# Editing a nanobody against a Streptomyces DUF3806 protein

The target is a DUF3806 domain-containing protein from Streptomyces.

Target sequence: MHPSDRDDLYAERSENLEHWVRDMESKVLYLADLLEIYPASELLEDPRLAIAYMDELYECEHIEELDDANFAKVFSVLLSFVGYYLIRKFDGHWEVDADRESPSYARYLVCLPDPHSDSEVCIDIGERVNEFLHEPVGRSFLRFLIRLEGLVAP

Starting nanobody, numbered sequentially along the chain: EVQLVESGGGLVQPGGSLRLSCAASGFTFSIYFMSWVRQAPGKGLEWVSYISDYGEFINYADSVKGRFTISRDNSKNTLYLQMNSLRAEDTASYYCARDKWLSNDYDVWGQGTLVTVSS

Predicted starting complex, target first:
Amino acid sequence: MHPSDRDDLYAERSENLEHWVRDMESKVLYLADLLEIYPASELLEDPRLAIAYMDELYECEHIEELDDANFAKVFSVLLSFVGYYLIRKFDGHWEVDADRESPSYARYLVCLPDPHSDSEVCIDIGERVNEFLHEPVGRSFLRFLIRLEGLVAP
Amino acid sequence: EVQLVESGGGLVQPGGSLRLSCAASGFTFSIYFMSWVRQAPGKGLEWVSYISDYGEFINYADSVKGRFTISRDNSKNTLYLQMNSLRAEDTASYYCARDKWLSNDYDVWGQGTLVTVSS
């Protein structure tokens, strides 16, 4: 993507960030419905309810056999869940990367307080979820979450 | 109350352009993948393009790739299809459709807008 195209994307995403955040929560509610967690608000209150289901699902799933549209749907819901989970656990927030020199410029980041400083650790969750979904069968969602948590809390 | 309403169809000469719009109401547009699907007279449905909820994933049927551009404006609850270099075989009713999660189904359809490409 050309750098000037990313400037336009950054402006658009920054302007619409509050809508993005509400939509991420709405997708978690949709996930709760898909997983038959009733009432769906229980998953917002305790995202851990979905972890065992998702771990079992992704361990055996042949993600490489999905067509593009179904991969995008899996990616979209997993992004929303992982982001929501980390934000709830570590009191974080979504942010659009403002650093034009960063490889993640204009991307959505999850930023988590660093308990050992006044700064934050910001994670390109989209990149991490994409990497996870491209792991072969036998992948562990639980281990994936533990790796992400290790970025802020050793 | 859940509605999709297409507009922008019409008569156009080969090589011409049209821009279709689809206004969504009654649901949270910004969390749904959306598609354009067309039906030529006397033919079956043909998938044209999809766009993910925030536009991060987009794809096109081979027959329109390079000529058609799908887009959306979540702040206006509107889906678009820019059609360039139109050909006679693009003549069809064009429908926008809301993509159902984790299936290849569409659960909400518009009424369609007719595009006629003729000299």
């Amino acid at each position: 993507m050309h750098p000037s195209d990313r400037d336009d994307l950054y402006a658009e995403r920054s302007e619409n960030l509050e809508h993005w955040v509400r939509d991420m929560e709405s997708k978690v509610l949709y996930l709760a419905d898909l997983l038959e967690i009733y009432p769906a608000s229980e998953l917002l209150e305790d995202p851990r309810l979905a972890i065992a289901y998702m771990d079992e699902l992704y361990e055996c799933e042949h993600i490489e056999e999905l067509d593009d549209a179904n991969f995008a749907k899996v990616f979209s819901v997993l992004l929303s869940f992982v982001g929501y989970y980390l934000i709830r656990k570590f009191d974080g927030h979504w942010e659009v990367d403002a650093d034009r020199e960063s490889p993640s410029y204009a991307r959505y980041l999850v930023c988590l307080p660093d308990p050992h400083s006044d700064s934050e650790v910001c994670i390109d969750i989209g990149e991490r979820v994409n990497e996870f979904l491209h792991e072969p069968v036998g992948r562990s969602f639980l281990r994936f979450l533990i790796r992400l948590e290790g970025l802020v809390a050793p | 109350e859940v509605q999709l309403v297409e507009s922008g169809g019409g008569l156009v000469q080969p090589g011409g352009s049209l821009r279709l719009s689809c206004a969504a109401s009654g649901f949270t547009f910004s969390i749904y993948f959306m598609s354009w699907v067309r039906q030529a007279p006397g033919k079956g449905l043909e998938w044209v393009s999809y766009i993910s909820d925030y536009g991060e994933f987009i794809n096109y049927a081979d027959s329109v790739k390079g000529r058609f551009t799908i887009s959306r404006d979540n702040s206006k609850n509107t889906l678009y299809l820019q059609m360039n270099s139109l050909r006679a075989e693009d003549t069809a009713s064009y429908y926008c459709a809301r993509d159902k999660w984790l299936s290849n189904d569409y659960d909400v359809w518009g009424q369609g807008t007719l595009v006629t490409v003729s000299s």

All structures and outcomes here are computed predictions, not measurements.

## Lysine 100 to glycine and serine 103 to methionine

What happens when the binder's CDR3 loop loses one long side chain and gains another?

The variant is a better predicted binder than the start and becomes the running best. Position 100 hydrogen-bonds to target Lys73 through the backbone, so glycine keeps that link while removing a positive charge near it. Met103 trades a backbone bond to Lys73 for contact with target Leu66 and Asn70, and binder Leu102 picks up a backbone bond to Lys73. Either edit could account for the gain.

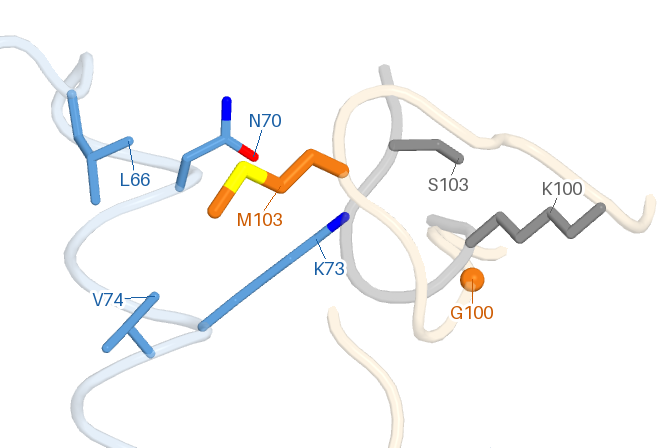
Lysine 100 to glycine and serine 103 to methionine, with old side chains gray, new ones orange, and target Leu66, Asn70, Lys73 and Val74 blue. Dashes in these pictures mark polar contacts in a single prediction; the discussion ignores those that don't recur across predictions.

## Tyrosine 106 to phenylalanine

Does removing a hydroxyl from this CDR3 ring matter?

Predicted binding is about the same, so the running best stands. Neither ring makes lasting contact with the target.

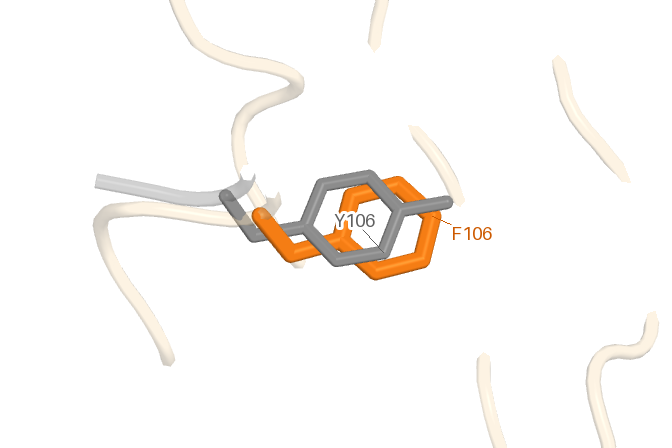
Tyrosine 106 to phenylalanine, with no target residue near enough to draw.

## Glutamate 56 to tyrosine and aspartate 107 to glutamate

How does a new ring in CDR2 fare alongside a longer acid in CDR3?

This variant is far less likely to bind, by the model, and is dropped. Glu56 forms a salt bridge with target Arg13 that tyrosine cannot make, while Asp107 has no steady partner. The variant cannot be placed reliably on the target, so the cause is uncertain.

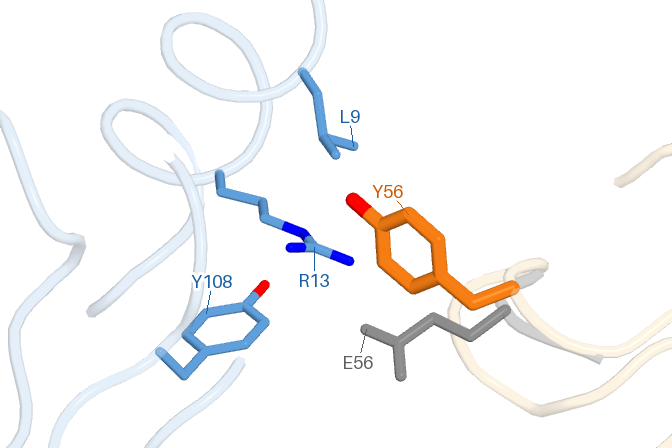
Glutamate 56 to tyrosine, overlaid on the earlier design's pose, with target Leu9, Arg13 and Tyr108.

## Tyrosine 54 to phenylalanine and aspartate 99 to glycine

What follows from removing a CDR2 hydroxyl and a CDR3 acid?

A much weaker binder is expected, with no dependable bound structure, and neither edit is kept. In the running best, Tyr54 hydrogen-bonds to target Asp23, and Asp99 forms a salt bridge with target Lys73. The edits delete both polar groups at once, so their costs cannot be separated.

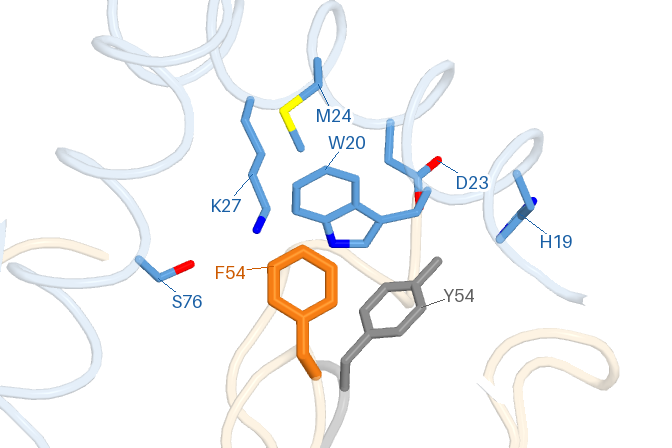
Tyrosine 54 to phenylalanine, with target residues including Trp20, Asp23 and Met24.

## Aspartate 99 to histidine, methionine 103 to serine and tyrosine 106 to phenylalanine

What do these CDR3 edits do together?

They give a better predicted binder, and all three carry forward. His99 replaces the salt bridge to target Lys73 with a hydrogen bond, so an acid is not required here. Ser103 regains its backbone bond to Lys73 as binder Leu102 loses its own, and Phe106 still has no steady contact. Elsewhere, binder Tyr50 gains a hydrogen bond to target Asp68. No single edit can take the credit.

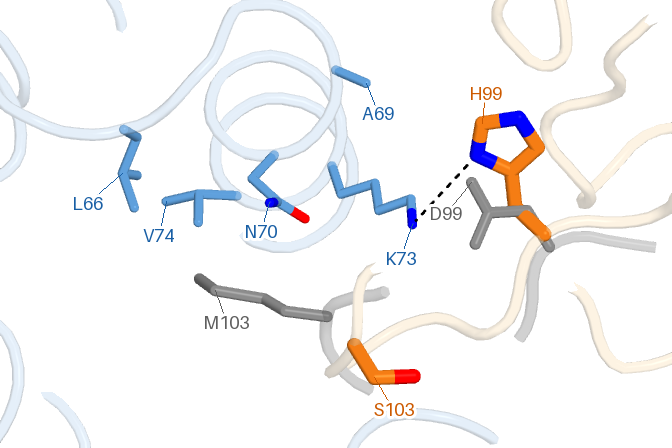
Aspartate 99 to histidine and methionine 103 to serine, with target residues including Leu66, Asn70 and Lys73.

## Tyrosine 50 to histidine

How does a smaller, more polar ring perform at this CDR2 position?

The variant is a far poorer predicted binder, so Tyr50 stays. Tyrosine lies against target Asp68 and Ala69 and hydrogen-bonds to Asp68, whereas histidine keeps only the Ala69 contact. The shorter side chain probably cannot reach the acid.

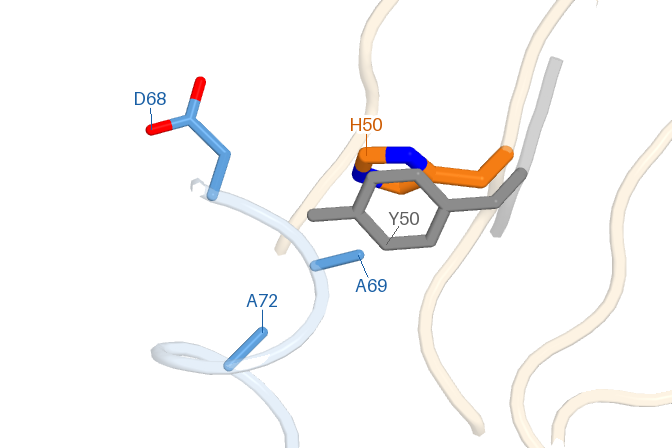
Tyrosine 50 to histidine, with target Asp68, Ala69 and Ala72.

## Aspartate 107 to glutamate

What does lengthening this CDR3 acid do by itself?

By the model, the variant is more likely to bind, and it becomes the running best. Neither acid contacts the target steadily, so the gain has no direct explanation. Elsewhere, binder Ile31 meets target Tyr30, while binder Trp101 shifts its packing from target Lys73 to Lys27 and gains a backbone bond to Lys73. Binder Glu56 loses its salt bridge to target Arg13, so that bridge appears dispensable. The result also points to tyrosine at 56 as the likely problem in the earlier pair of edits.

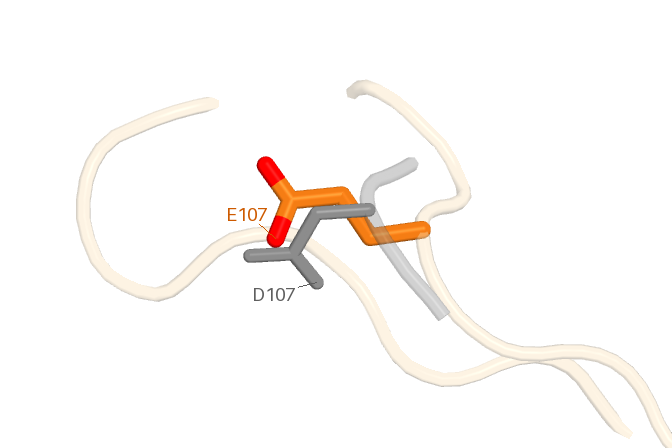
Aspartate 107 to glutamate, with no target residue close enough to show.

## Serine 30 to glutamate, phenylalanine 33 to lysine and aspartate 53 to glutamate

What comes of two new charges in CDR1 and a longer acid in CDR2?

This variant is expected to be a far weaker binder and is set aside. Its position on the target is uncertain, but the old contacts suggest two causes. Ser30 hydrogen-bonds to target Asp23, which could repel a glutamate. Phe33 rests against target Ala72, Lys73 and Ser76, where lysine would replace a flat ring with a positive charge close to another.

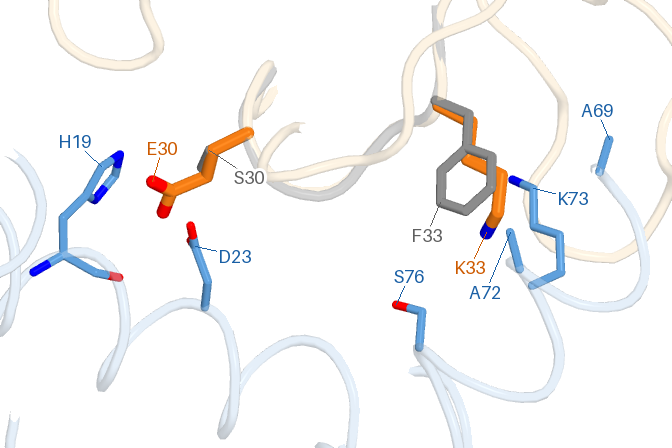
Serine 30 to glutamate and phenylalanine 33 to lysine, overlaid on the earlier design's pose, with target residues including Asp23, Ala72 and Lys73.

## Aspartate 53 to glutamate

And what does the CDR2 edit do alone?

The variant is about as likely to bind, by the model, and Asp53 is retained. Either acid forms a salt bridge with target Lys27 and a hydrogen bond with target Ser76. This tolerance suggests that the preceding loss comes from one or both CDR1 edits.

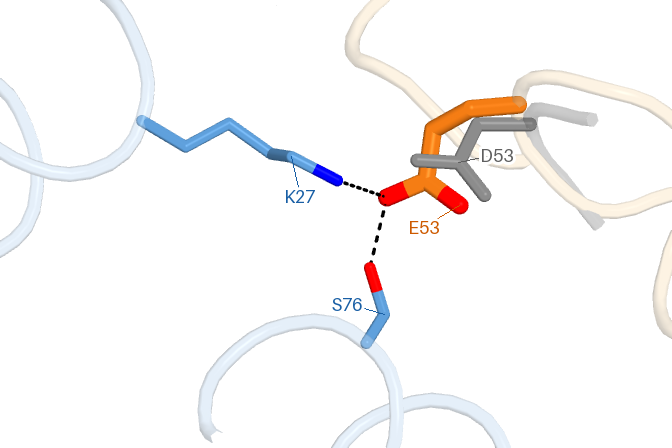
Aspartate 53 to glutamate, with target Lys27 and Ser76.

## Serine 30 to glycine and isoleucine 31 to valine

What is the effect of trimming two neighbors in CDR1?

A stronger binder is expected, and both edits join the running best. Gly30 gives up the hydrogen bond to target Asp23, while Val31 keeps isoleucine's contacts with target Asp23, Lys27 and Tyr30. Binder Tyr54 gains hydrogen bonds to the backbone of target His19 and Trp20, and Ser75 in the binder's framework gains one to target Asn16. The smaller side chains may let the nanobody settle closer to this helix.

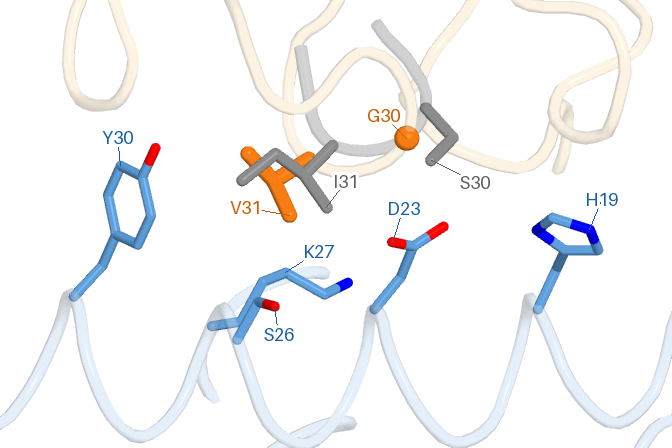
Serine 30 to glycine and isoleucine 31 to valine, with target residues including Asp23, Lys27 and Tyr30.

## Tyrosine 50 to leucine

How does a branched, nonpolar side chain compare with this CDR2 ring?

Leucine makes a poorer predicted binder and is not adopted. It cannot hydrogen-bond to target Asp68 and only grazes target Ala69. Binder Phe57 also shifts from target Phe71 and Phe75 toward Asp68 and Ala69, perhaps into the space tyrosine leaves.

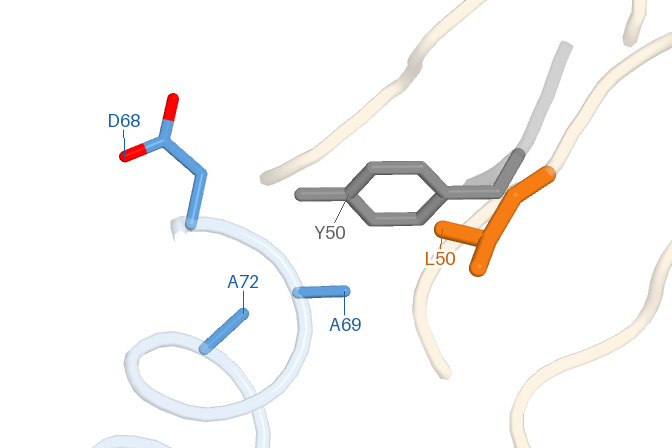
Tyrosine 50 to leucine, with target Asp68, Ala69 and Ala72.

## Glycine 30 to leucine, glycine 100 to glutamate and asparagine 104 to isoleucine

What if glycines in CDR1 and CDR3 gain side chains while a CDR3 amide turns nonpolar?

The model finds this variant far less likely to bind and cannot settle on a complex, so the running best is unchanged. Asn104 hydrogen-bonds to target Asn70 and the backbone of target Ala69, which an isoleucine side chain cannot do. Added bulk at 30 or 100 may also crowd the interface, but no edit is isolated.

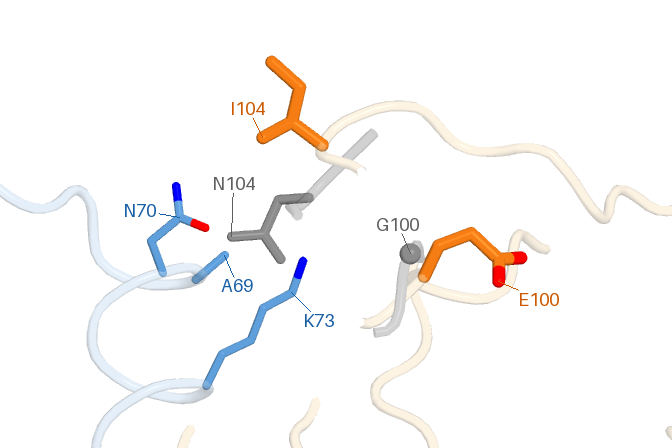
Glycine 100 to glutamate and asparagine 104 to isoleucine, with target Ala69, Asn70 and Lys73.

## Threonine 28 to isoleucine, tyrosine 54 to serine and glycine 100 to glutamine

How does the design respond to one edit in each CDR?

It becomes a much poorer predicted binder, and none of the edits is kept. Tyr54 nestles against target Trp20, Asp23 and Met24 and hydrogen-bonds to that helix, whereas serine merely brushes Trp20. Position 28 stays marginal, and Gln100 keeps the backbone bond to target Lys73. Losing the ring is a plausible but unproven cause, and binder Tyr50 also loses its bond to target Asp68.

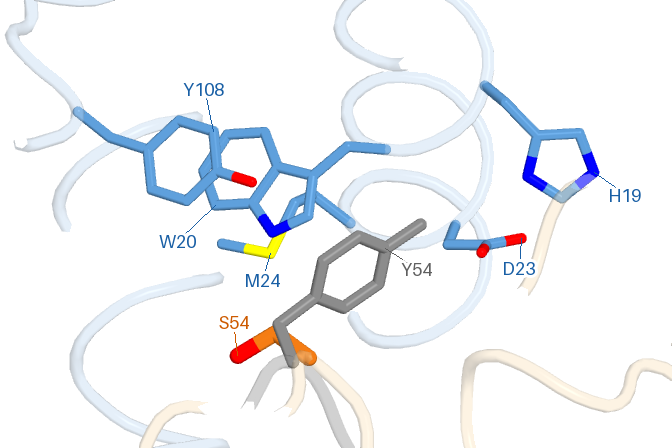
Tyrosine 54 to serine, with target residues including His19, Trp20, Asp23 and Met24.

## Glycine 30 to methionine

What does a long, flexible side chain do at this CDR1 position?

The variant is expected to be a much weaker binder, so Gly30 remains. Glycine only skims target Asp23, and methionine yields no trustworthy placement. Limited room is a reasonable inference, since serine and glycine are tolerated while the variants with glutamate, leucine or methionine all fare badly.

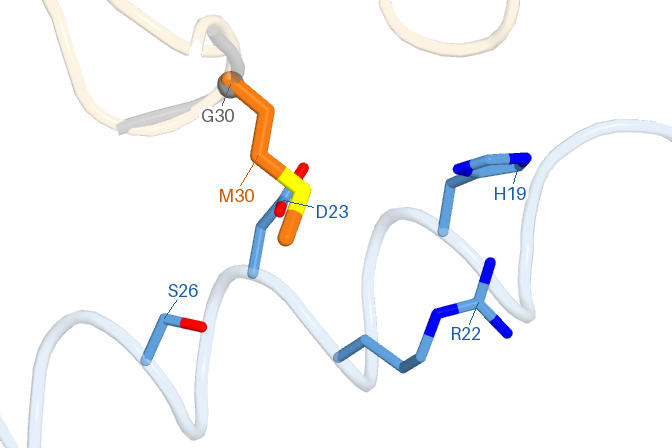
Glycine 30 to methionine, overlaid on the earlier design's pose, with target His19, Arg22, Asp23 and Ser26.

## Tyrosine 50 to tryptophan and histidine 99 to phenylalanine

What do larger rings in CDR2 and CDR3 bring?

The result is a poorer predicted binder, and both edits are dropped. Trp50 covers target Asp68, Ala69 and Ala72 but, like histidine and leucine, lacks the hydrogen bond to Asp68. Position 99 swaps a glancing contact with target Lys73 for one with Ala69. New bonds form elsewhere, but binder Tyr54 loses those to the backbone of target His19 and Trp20, which may contribute.

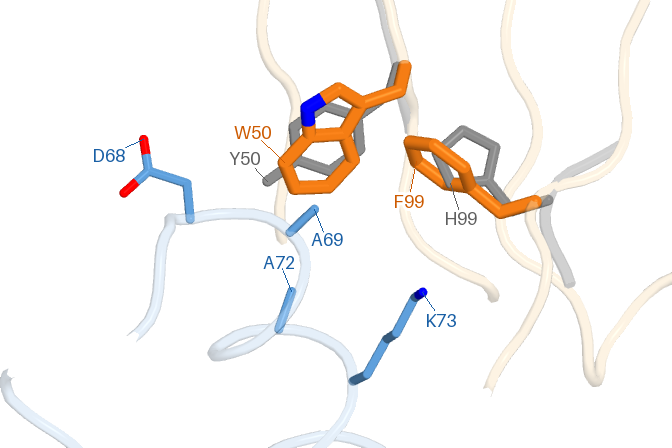
Tyrosine 50 to tryptophan and histidine 99 to phenylalanine, with target Asp68, Ala69, Ala72 and Lys73.

## Glutamate 56 to lysine

What happens when this CDR2 charge is reversed?

By the model, the variant is far less likely to bind, and Glu56 stays. Glutamate makes only faint contact with target Arg13, Trp20, Phe75 and Leu79, and lysine gives no reliable complex. Repulsion from Arg13 is possible, but the variant with neutral tyrosine also fares badly, so the site may favor a negative charge even without a steady salt bridge.

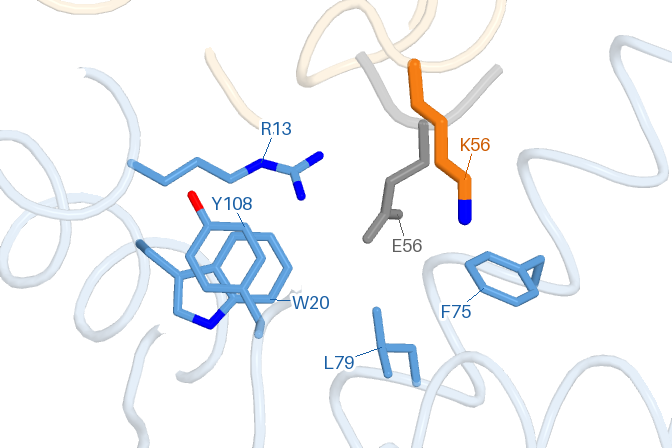
Glutamate 56 to lysine, with target residues including Arg13, Trp20, Phe75 and Leu79.

## What this target wants from a binder

The overall best is the variant that introduces Gly30 and Val31, and it also carries His99, Gly100, Phe106 and Glu107. It is a far better predicted binder than the start.

Final sequence: EVQLVESGGGLVQPGGSLRLSCAASGFTFGVYFMSWVRQAPGKGLEWVSYISDYGEFINYADSVKGRFTISRDNSKNTLYLQMNSLRAEDTASYYCARHGWLSNDFEVWGQGTLVTVSS

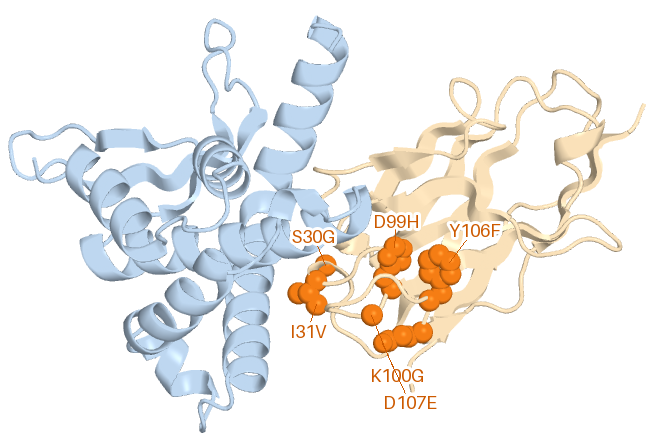
The final complex, with the target pale blue, the binder pale orange and side chains that differ from the start as orange spheres.

The predictions favor tyrosines at binder positions 50 and 54, each combining ring contact with a hydrogen bond to a target acid, Asp68 and Asp23 respectively. They accept either acid at 53, facing target Lys27, and favor glutamate at 56.

Binder Val31, Phe33, Phe57, Trp101 and Leu102 supply nonpolar contact along the target's helices. CDR3 holds target Lys73 through backbone bonds at 100, 101 and 103, while Asn104 hydrogen-bonds to target Ala69 and Asn70. These roles rest mainly on modelled contacts rather than isolated edits.

The predictions argue most clearly against bulk at 30, replacing Tyr50 and a positive charge at 56. Combined edits also suggest caution in changing Phe33, Tyr54 or Asn104.